Fitting a nanobody to a multi-ubiquitin domain-containing protein

The site on this target, a multi-ubiquitin domain-containing protein from Bacillales, poses a mixed chemical problem. Acidic and basic side chains lie beside hydrophobic ones across strands, loops and a helical stretch, so a binder must cover greasy surface without leaving buried polar groups unpaired. Every structure and binding outcome here comes from computation, not measurement.

Target sequence: MQEEKKEHQVQIYLNSRPRIVDKEKLSFRDVIVLYYGSYDENPNVAYTVSHKRNEHTPSVSMVDGDEVQVKEGMMFSVSKTDKS

Starting nanobody (VHH): QVQLVESGGGSAQPGGSLRLSCAVSGSIPVIYRMGWFRQAPGKQRELVARIGSGGTNKNYADSVKGRFTISRDNGWNTVYLQSNSLKPEDSAVYYCNVRGFNPSGIPIEEYWGQGTQVTVSS

Numbering runs sequentially along each chain and follows no antibody scheme. Mutations are always in the nanobody, and each step is compared with the working design, the best so far.

Problem: Say what F101Y does to predicted affinity for the target.

Solution: It lowers it. Phe101 in CDR3 rests against the target's Arg19 and Leu34. Tyrosine adds a hydroxyl that may be costly to bury, but the variant has no reliable pose in which to check this. Phe101 stays.

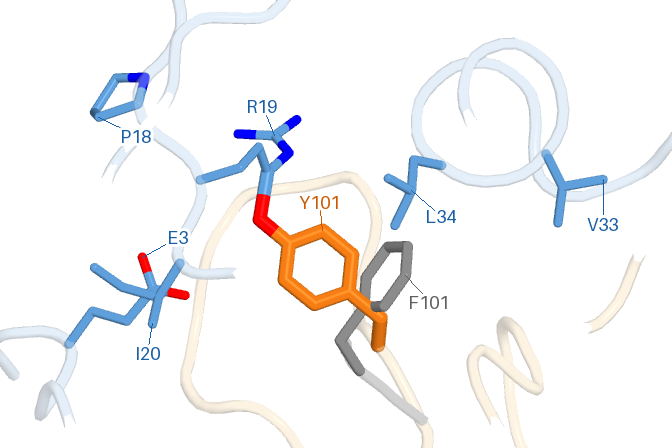
F101Y near the target's Arg19 and Leu34, with the old side chain in gray, the new one in orange and target residues in blue. The close-ups each come from a single predicted structure, whose polar contacts are dashed; the description keeps to bonds found in a majority of the models.

Problem: Could Y32Q/G105Y give the binder a tighter hold on the target?

Solution: No, the predicted hold is far looser. Tyr32 in CDR1 hydrogen-bonds to the target's Glu24 and lies against Leu26 and Leu34, while the backbone of Gly105 in CDR3 bonds to target Arg19. Lost aromatic packing or a crowded loop could be responsible, though no dependable pose emerges. Both mutations are dropped.

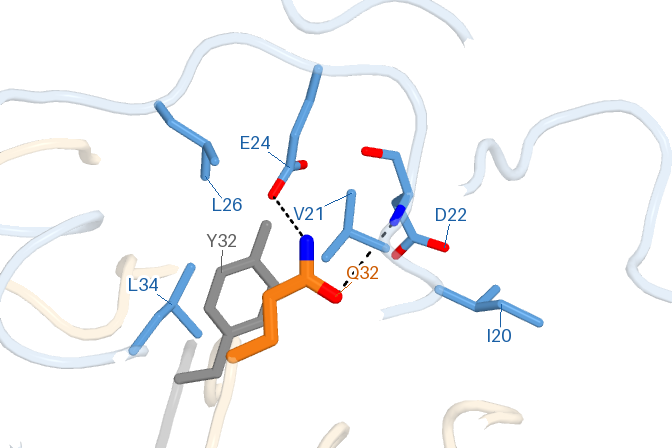
Y32Q beside the target's Glu24, Leu26 and Leu34.

Problem: Evaluate the effect of T56Q/N57H on predicted affinity.

Solution: Affinity falls sharply. In CDR2, Thr56 and Asn57 both hydrogen-bond to the target's Ser27, and Asn57 also reaches its Asp30 and Lys25 backbone. The larger replacements may not fit this polar network, but their placement is uncertain and neither can be blamed alone. Neither is kept.

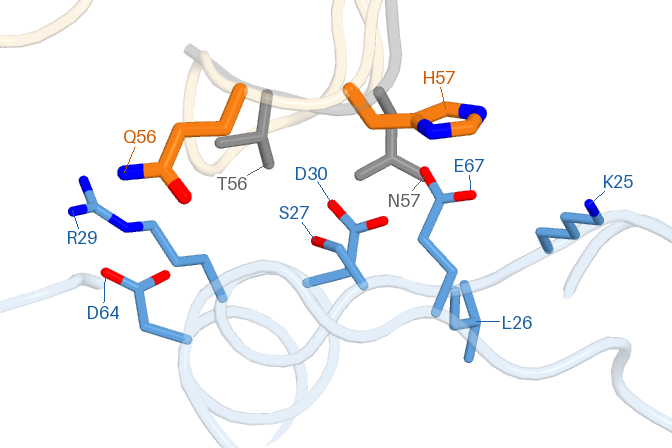
T56Q/N57H overlaid on the working design's pose, near target Lys25, Ser27 and Asp30.

Problem: Does N57M impair binding?

Solution: No, predicted binding is about the same. Met57 trades the asparagine's hydrogen bonds for packing against the target's Lys25, Leu26, Ser27 and Glu67, while the binder's Ile108 loses contact with target Ile20 and Val21. Packing can apparently substitute for polar bonds here, but without a gain Asn57 stays.

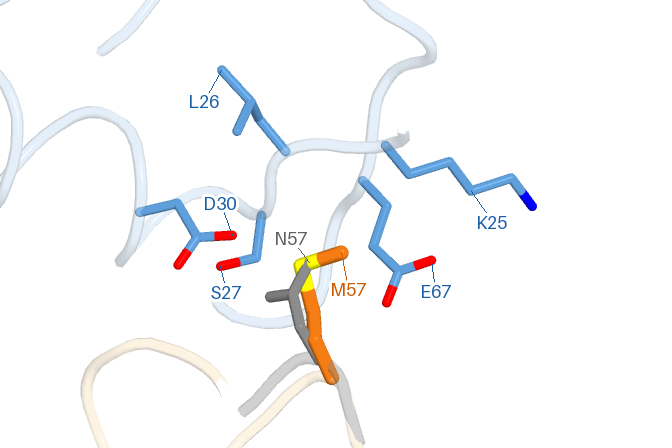
N57M among the target's Lys25, Leu26, Ser27 and Glu67.

Problem: What does R33L/G54V do to the binder's affinity?

Solution: It is predicted to lower it greatly, and the pair is discarded. Arg33 in CDR1 forms salt bridges with the target's Glu24 and Asp30 and bonds to its Lys25 backbone, none of which a leucine side chain can do. Gly54 in CDR2 makes a backbone bond to target Arg29, which valine might strain. With no trustworthy pose, both explanations remain inferences.

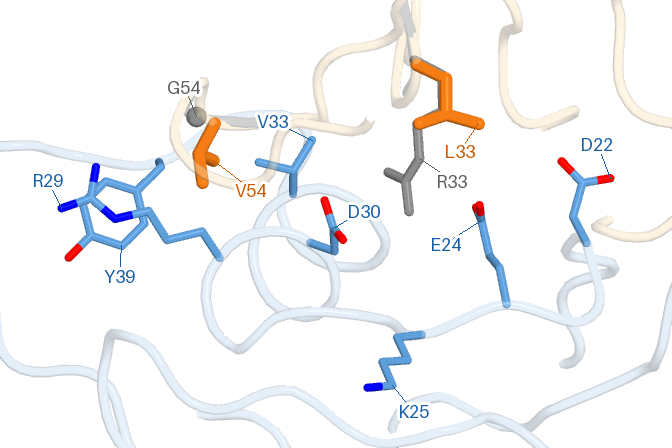
R33L/G54V superimposed on the working design's pose, near target Glu24, Arg29 and Asp30.

Problem: Say what V30L does to affinity for the target.

Solution: It lowers it in the prediction, so Val30 remains. This CDR1 residue sits against Gly37 in a target loop. Leucine is also hydrophobic but branches farther from the backbone, which may suit the space poorly. The variant cannot be placed with confidence.

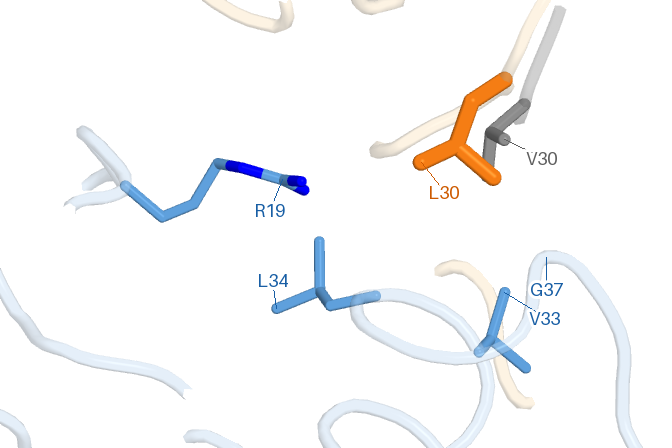
V30L near the target's Leu34 and Gly37.

Problem: Could Y32K/R99Y tighten the binder's hold?

Solution: No, a much looser hold is predicted, with no reliable pose. The pair removes both the Tyr32 ring from the target's Leu26 and Leu34 and the salt bridge between Arg99 in CDR3 and target Asp22. Either loss could matter, and both original residues stay.

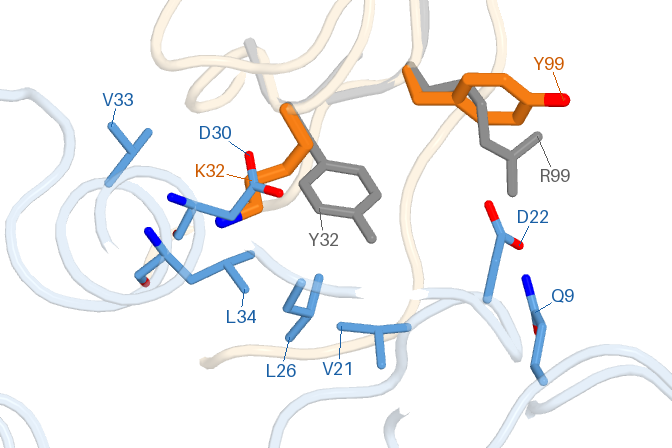
Y32K/R99Y laid onto the working design's pose, near target Asp22, Leu26 and Leu34.

Problem: Evaluate the effect of V30Y on affinity.

Solution: Predicted affinity decreases, and the mutation is set aside. A large ring replaces the compact valine beside the target's Gly37. The new contacts are uncertain, but together with V30L the result suggests that this position is particular about shape.

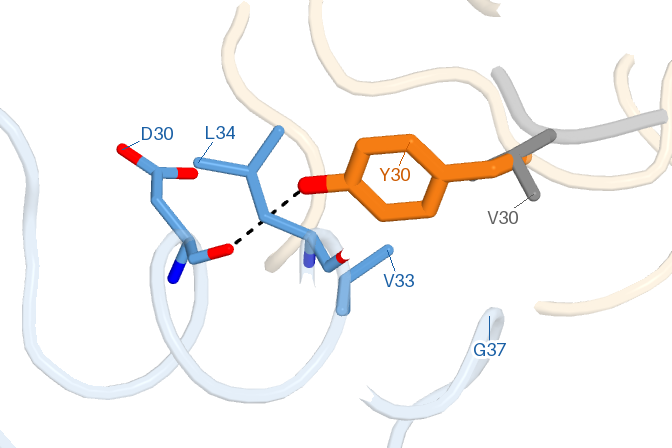
V30Y near the target's Val33, Leu34 and Gly37.

Problem: Does V30I/I108L impair binding?

Solution: No, it improves predicted binding, and both mutations enter the working design. Ile30 packs against the target's Leu34, whereas valine met Gly37. In CDR3, Leu108 only grazes target Gln9, Ile20 and Asp22, giving up the isoleucine's packing on Ile20 and Val21.

Elsewhere, the binder's Tyr32 gains contact with target Asp22, Phe101 with Ile20, and the Gly54 backbone with Asp30, while hydrogen bonds to the target's Ser27 and Lys25 backbone are lost. Isoleucine keeps valine's branching next to the backbone, which may suit position 30 better than leucine or tyrosine does, but the credit belongs to the pair.

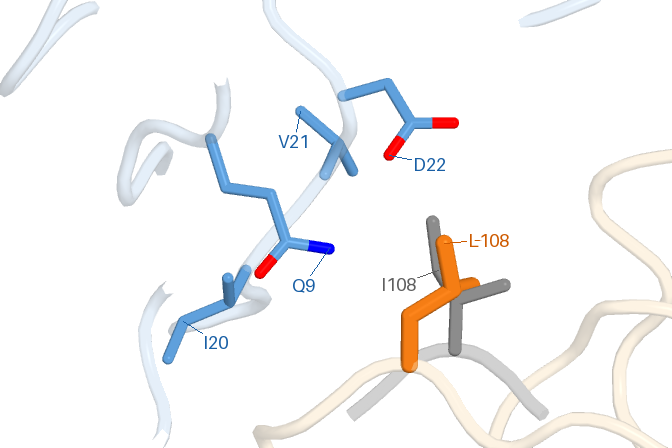
I108L beside the target's Gln9, Ile20, Val21 and Asp22.

Problem: What does I30Y/I106V do to the binder's affinity?

Solution: It lowers predicted affinity markedly and leaves no convincing pose. Ile30 packs on the target's Leu34, and tyrosine has already fared poorly in its place. Ile106 in CDR3 covers target Pro18, Arg19 and Ile20 and pairs backbone to backbone with Ile20. The shorter valine may cover less, though its share is unknown. Both isoleucines stay.

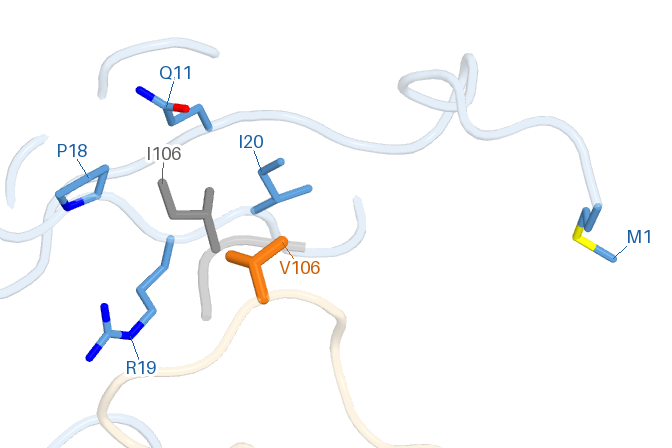
I106V beside the target's Pro18, Arg19 and Ile20.

Problem: Say what Y32W/T56P does to predicted affinity.

Solution: It lowers it a great deal, so neither is adopted. Tyr32 now lies against the target's Val21, Asp22 and Leu34 and bonds to Glu24, while Thr56 just brushes target Ser27. Tryptophan may be too bulky, or proline may distort CDR2, but the pose is too uncertain to say.

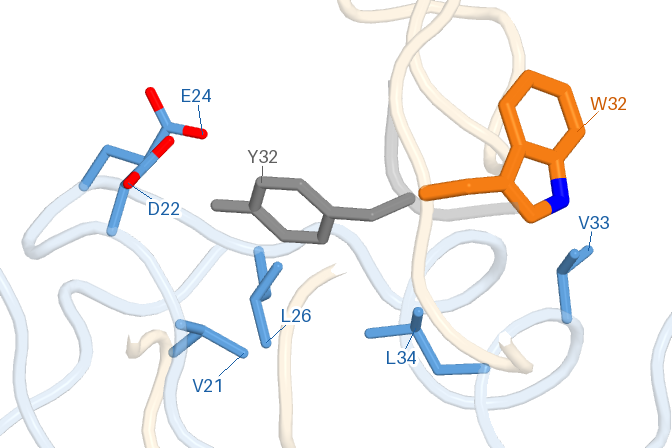
Y32W overlaid on the working design's pose, near target Val21, Asp22, Glu24 and Leu34.

Problem: Could R99Y/L108W give a tighter hold on the target?

Solution: No, the computed hold is far looser and the pose unreliable. Tyrosine cannot replace the Arg99 salt bridge to the target's Asp22, and tryptophan adds bulk where Leu108 makes only light contact. Both pairs containing R99Y fare badly, which implicates the lost charge without isolating it. The working design stands.

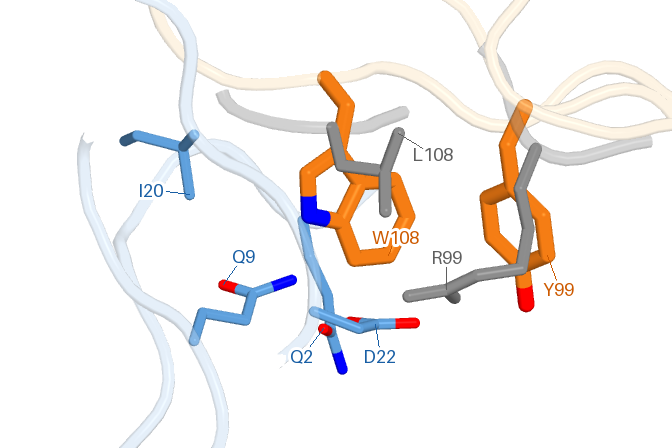
R99Y/L108W near the target's Gln9, Ile20 and Asp22.

Problem: Evaluate the effect of G52S/P107G on affinity.

Solution: Predicted affinity increases, and both are carried forward. Gly52 in CDR2 hardly meets the target's Asp30, whereas Ser52 hydrogen-bonds to it. In CDR3, Pro107 only skims target Ile20, whereas Gly107 makes a backbone bond to Glu3.

The binder's Thr56 regains target Ser27, although Tyr32 loses its bond to Glu24, and the Ser53 backbone and Asn57 lose theirs to Asp30. A hydroxyl suits a carboxylate and glycine frees the backbone, so either mutation could be contributing.

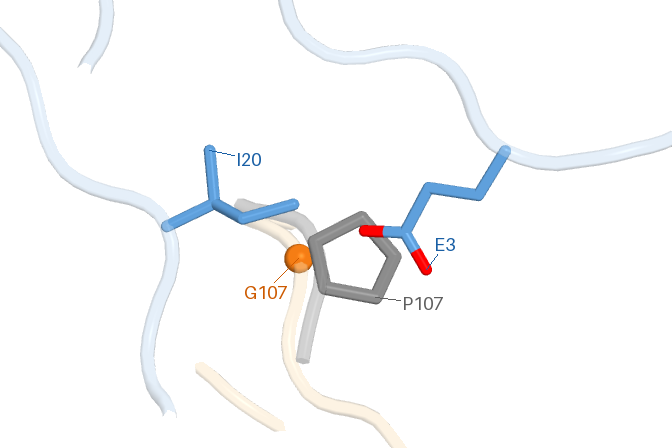
P107G beside the target's Glu3 and Ile20.

Problem: Does N57I impair binding?

Solution: No, binding is predicted to improve, and Ile57 is kept. By now Asn57 has lost its hydrogen bonds and scarcely reaches the target's Glu67. Isoleucine packs against target Lys25, Leu26, Ser27 and Glu67. The binder's Tyr32 and Arg33 recover their bonds to target Glu24 and the Lys25 backbone, while Ser53 and Gly107 lose bonds.

Methionine covered the same patch without a gain, but it displaced a well-bonded asparagine. The difference may therefore reflect the surroundings as much as side-chain shape.

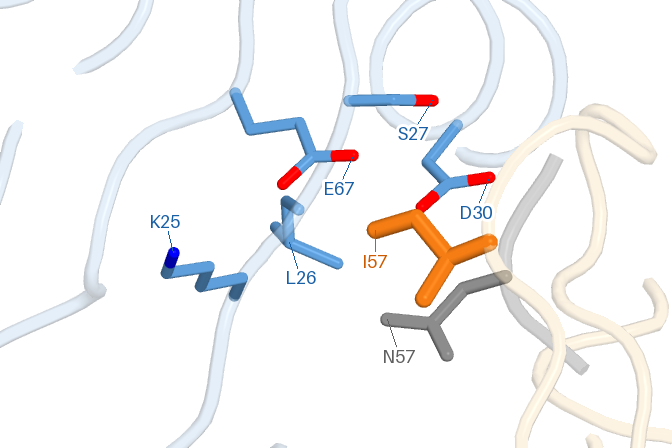
N57I among the target's Lys25, Leu26, Ser27 and Glu67.

Problem: What does F101Y do to affinity in the current working design?

Solution: Nothing meaningful; predicted affinity holds steady. Phe101 packs on the target's Arg19, Ile20 and Leu34. Tyr101 keeps the Arg19 contact and exchanges the rest for a hydrogen bond to the Ile20 backbone. That bond may offset the lost packing, which would explain why a mutation that hurt earlier is now tolerated. Phe101 stays.

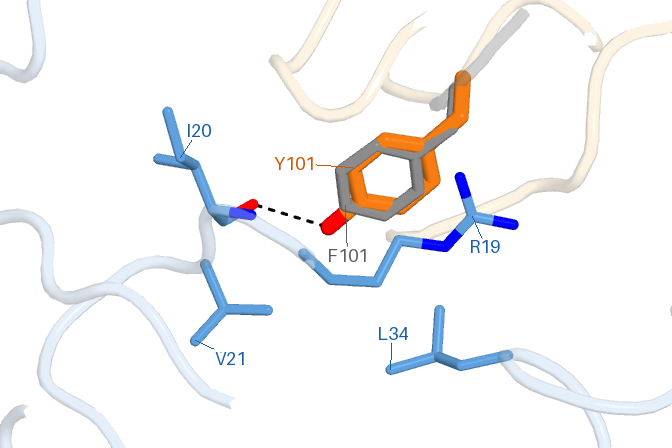
F101Y beside the target's Arg19, Ile20, Val21 and Leu34.

Problem: Say what R99K does to affinity for the target.

Solution: It leaves predicted affinity essentially unchanged. Lysine preserves the salt bridge to the target's Asp22, suggesting that positive charge matters more here than arginine's particular shape. Arg99 is retained.

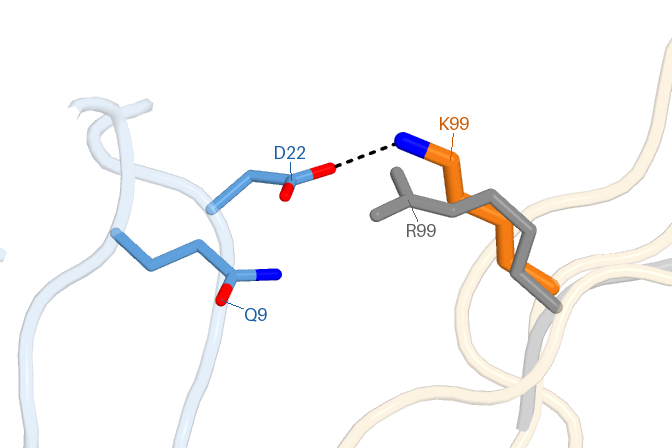
R99K near the target's Gln9 and Asp22.

Problem: Could G107L give the binder a tighter hold?

Solution: Yes, a tighter hold is predicted, and Leu107 joins the working design. Gly107 is left with only slight contact to the target's Ile20, while leucine packs against both Ile20 and Glu3. The binder's Phe101 gains target Val21, and the backbones of Asn102 and Pro103 bond to target Arg19, though Tyr32 loses its bond to Glu24. Filling this space appears to seat more of CDR3 against the strand.

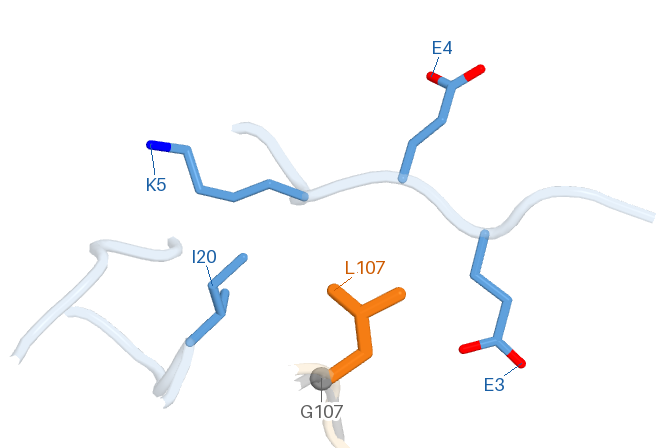
G107L near the target's Glu3 and Ile20.

Problem: Evaluate the effect of R33K/L108H on affinity.

Solution: Predicted affinity decreases, and the pair is dropped. Lys33 forms salt bridges with the target's Asp22 and Glu24 but lacks the arginine's links to Asp30 and the Lys25 backbone. His108, like the leucine, touches the target only lightly. The binder's Arg50 loses its salt bridge to target Glu24 and Phe101 loses Val21, while Ile30 gains Gly37. Arginine's broader bonding reach may matter at position 33, although the histidine could share the blame.

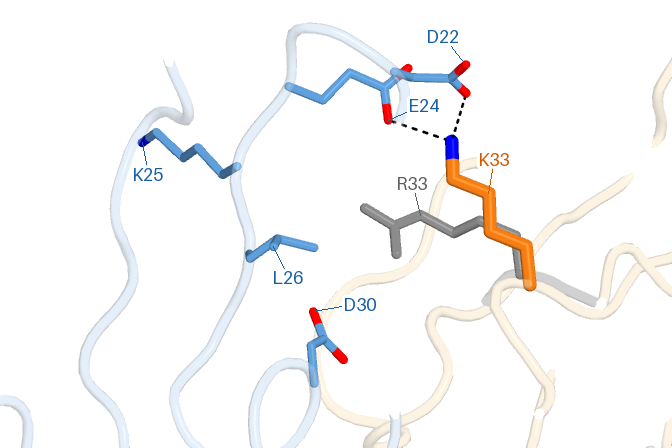
R33K among the target's Asp22, Glu24, Lys25 and Asp30.

The best design overall carries V30I/G52S/N57I/P107L/I108L. Its predicted binding is far better than that of the start, and its interface is modelled with confidence.

Final nanobody: QVQLVESGGGSAQPGGSLRLSCAVSGSIPIIYRMGWFRQAPGKQRELVARISSGGTIKNYADSVKGRFTISRDNGWNTVYLQSNSLKPEDSAVYYCNVRGFNPSGILLEEYWGQGTQVTVSS

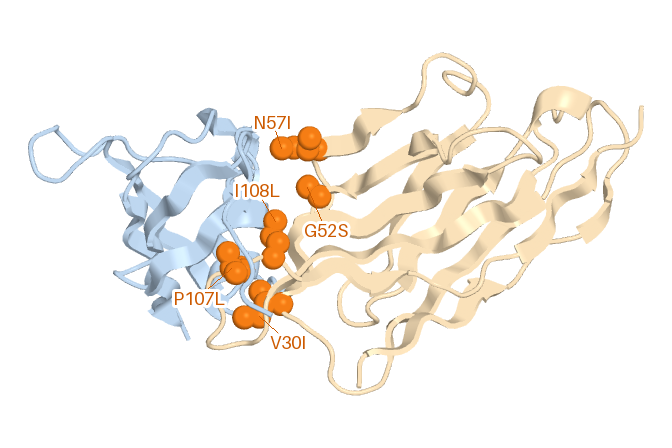
The final complex, with the target in pale blue, the binder in pale orange and side chains that differ from the start as orange spheres.

The predictions favor a binder that answers this target's acidic residues with positive charge: Arg33 against Glu24 and Asp30, Arg50 against Glu24, and arginine or lysine at 99 against Asp22. Small CDR2 residues add hydrogen bonds, with Ser52 and the Gly54 backbone meeting target Asp30 and Thr56 meeting Ser27.

Around these, they favor well-fitted hydrophobic side chains. The binder's Ile30, Tyr32 and Phe101 gather on target Leu34, and Ile57 covers the stretch from Lys25 to Ser27. Ile106 and Leu107 pack against target Ile20, while the CDR3 backbone bonds to Arg19 and Ile20.

The predictions disfavor leucine or tyrosine at binder position 30. On the weaker evidence of paired mutations, they also argue against replacing Tyr32 or Arg33, removing the charge at 99, shortening Ile106, enlarging Gly54 or Gly105, and putting an aromatic ring at 108.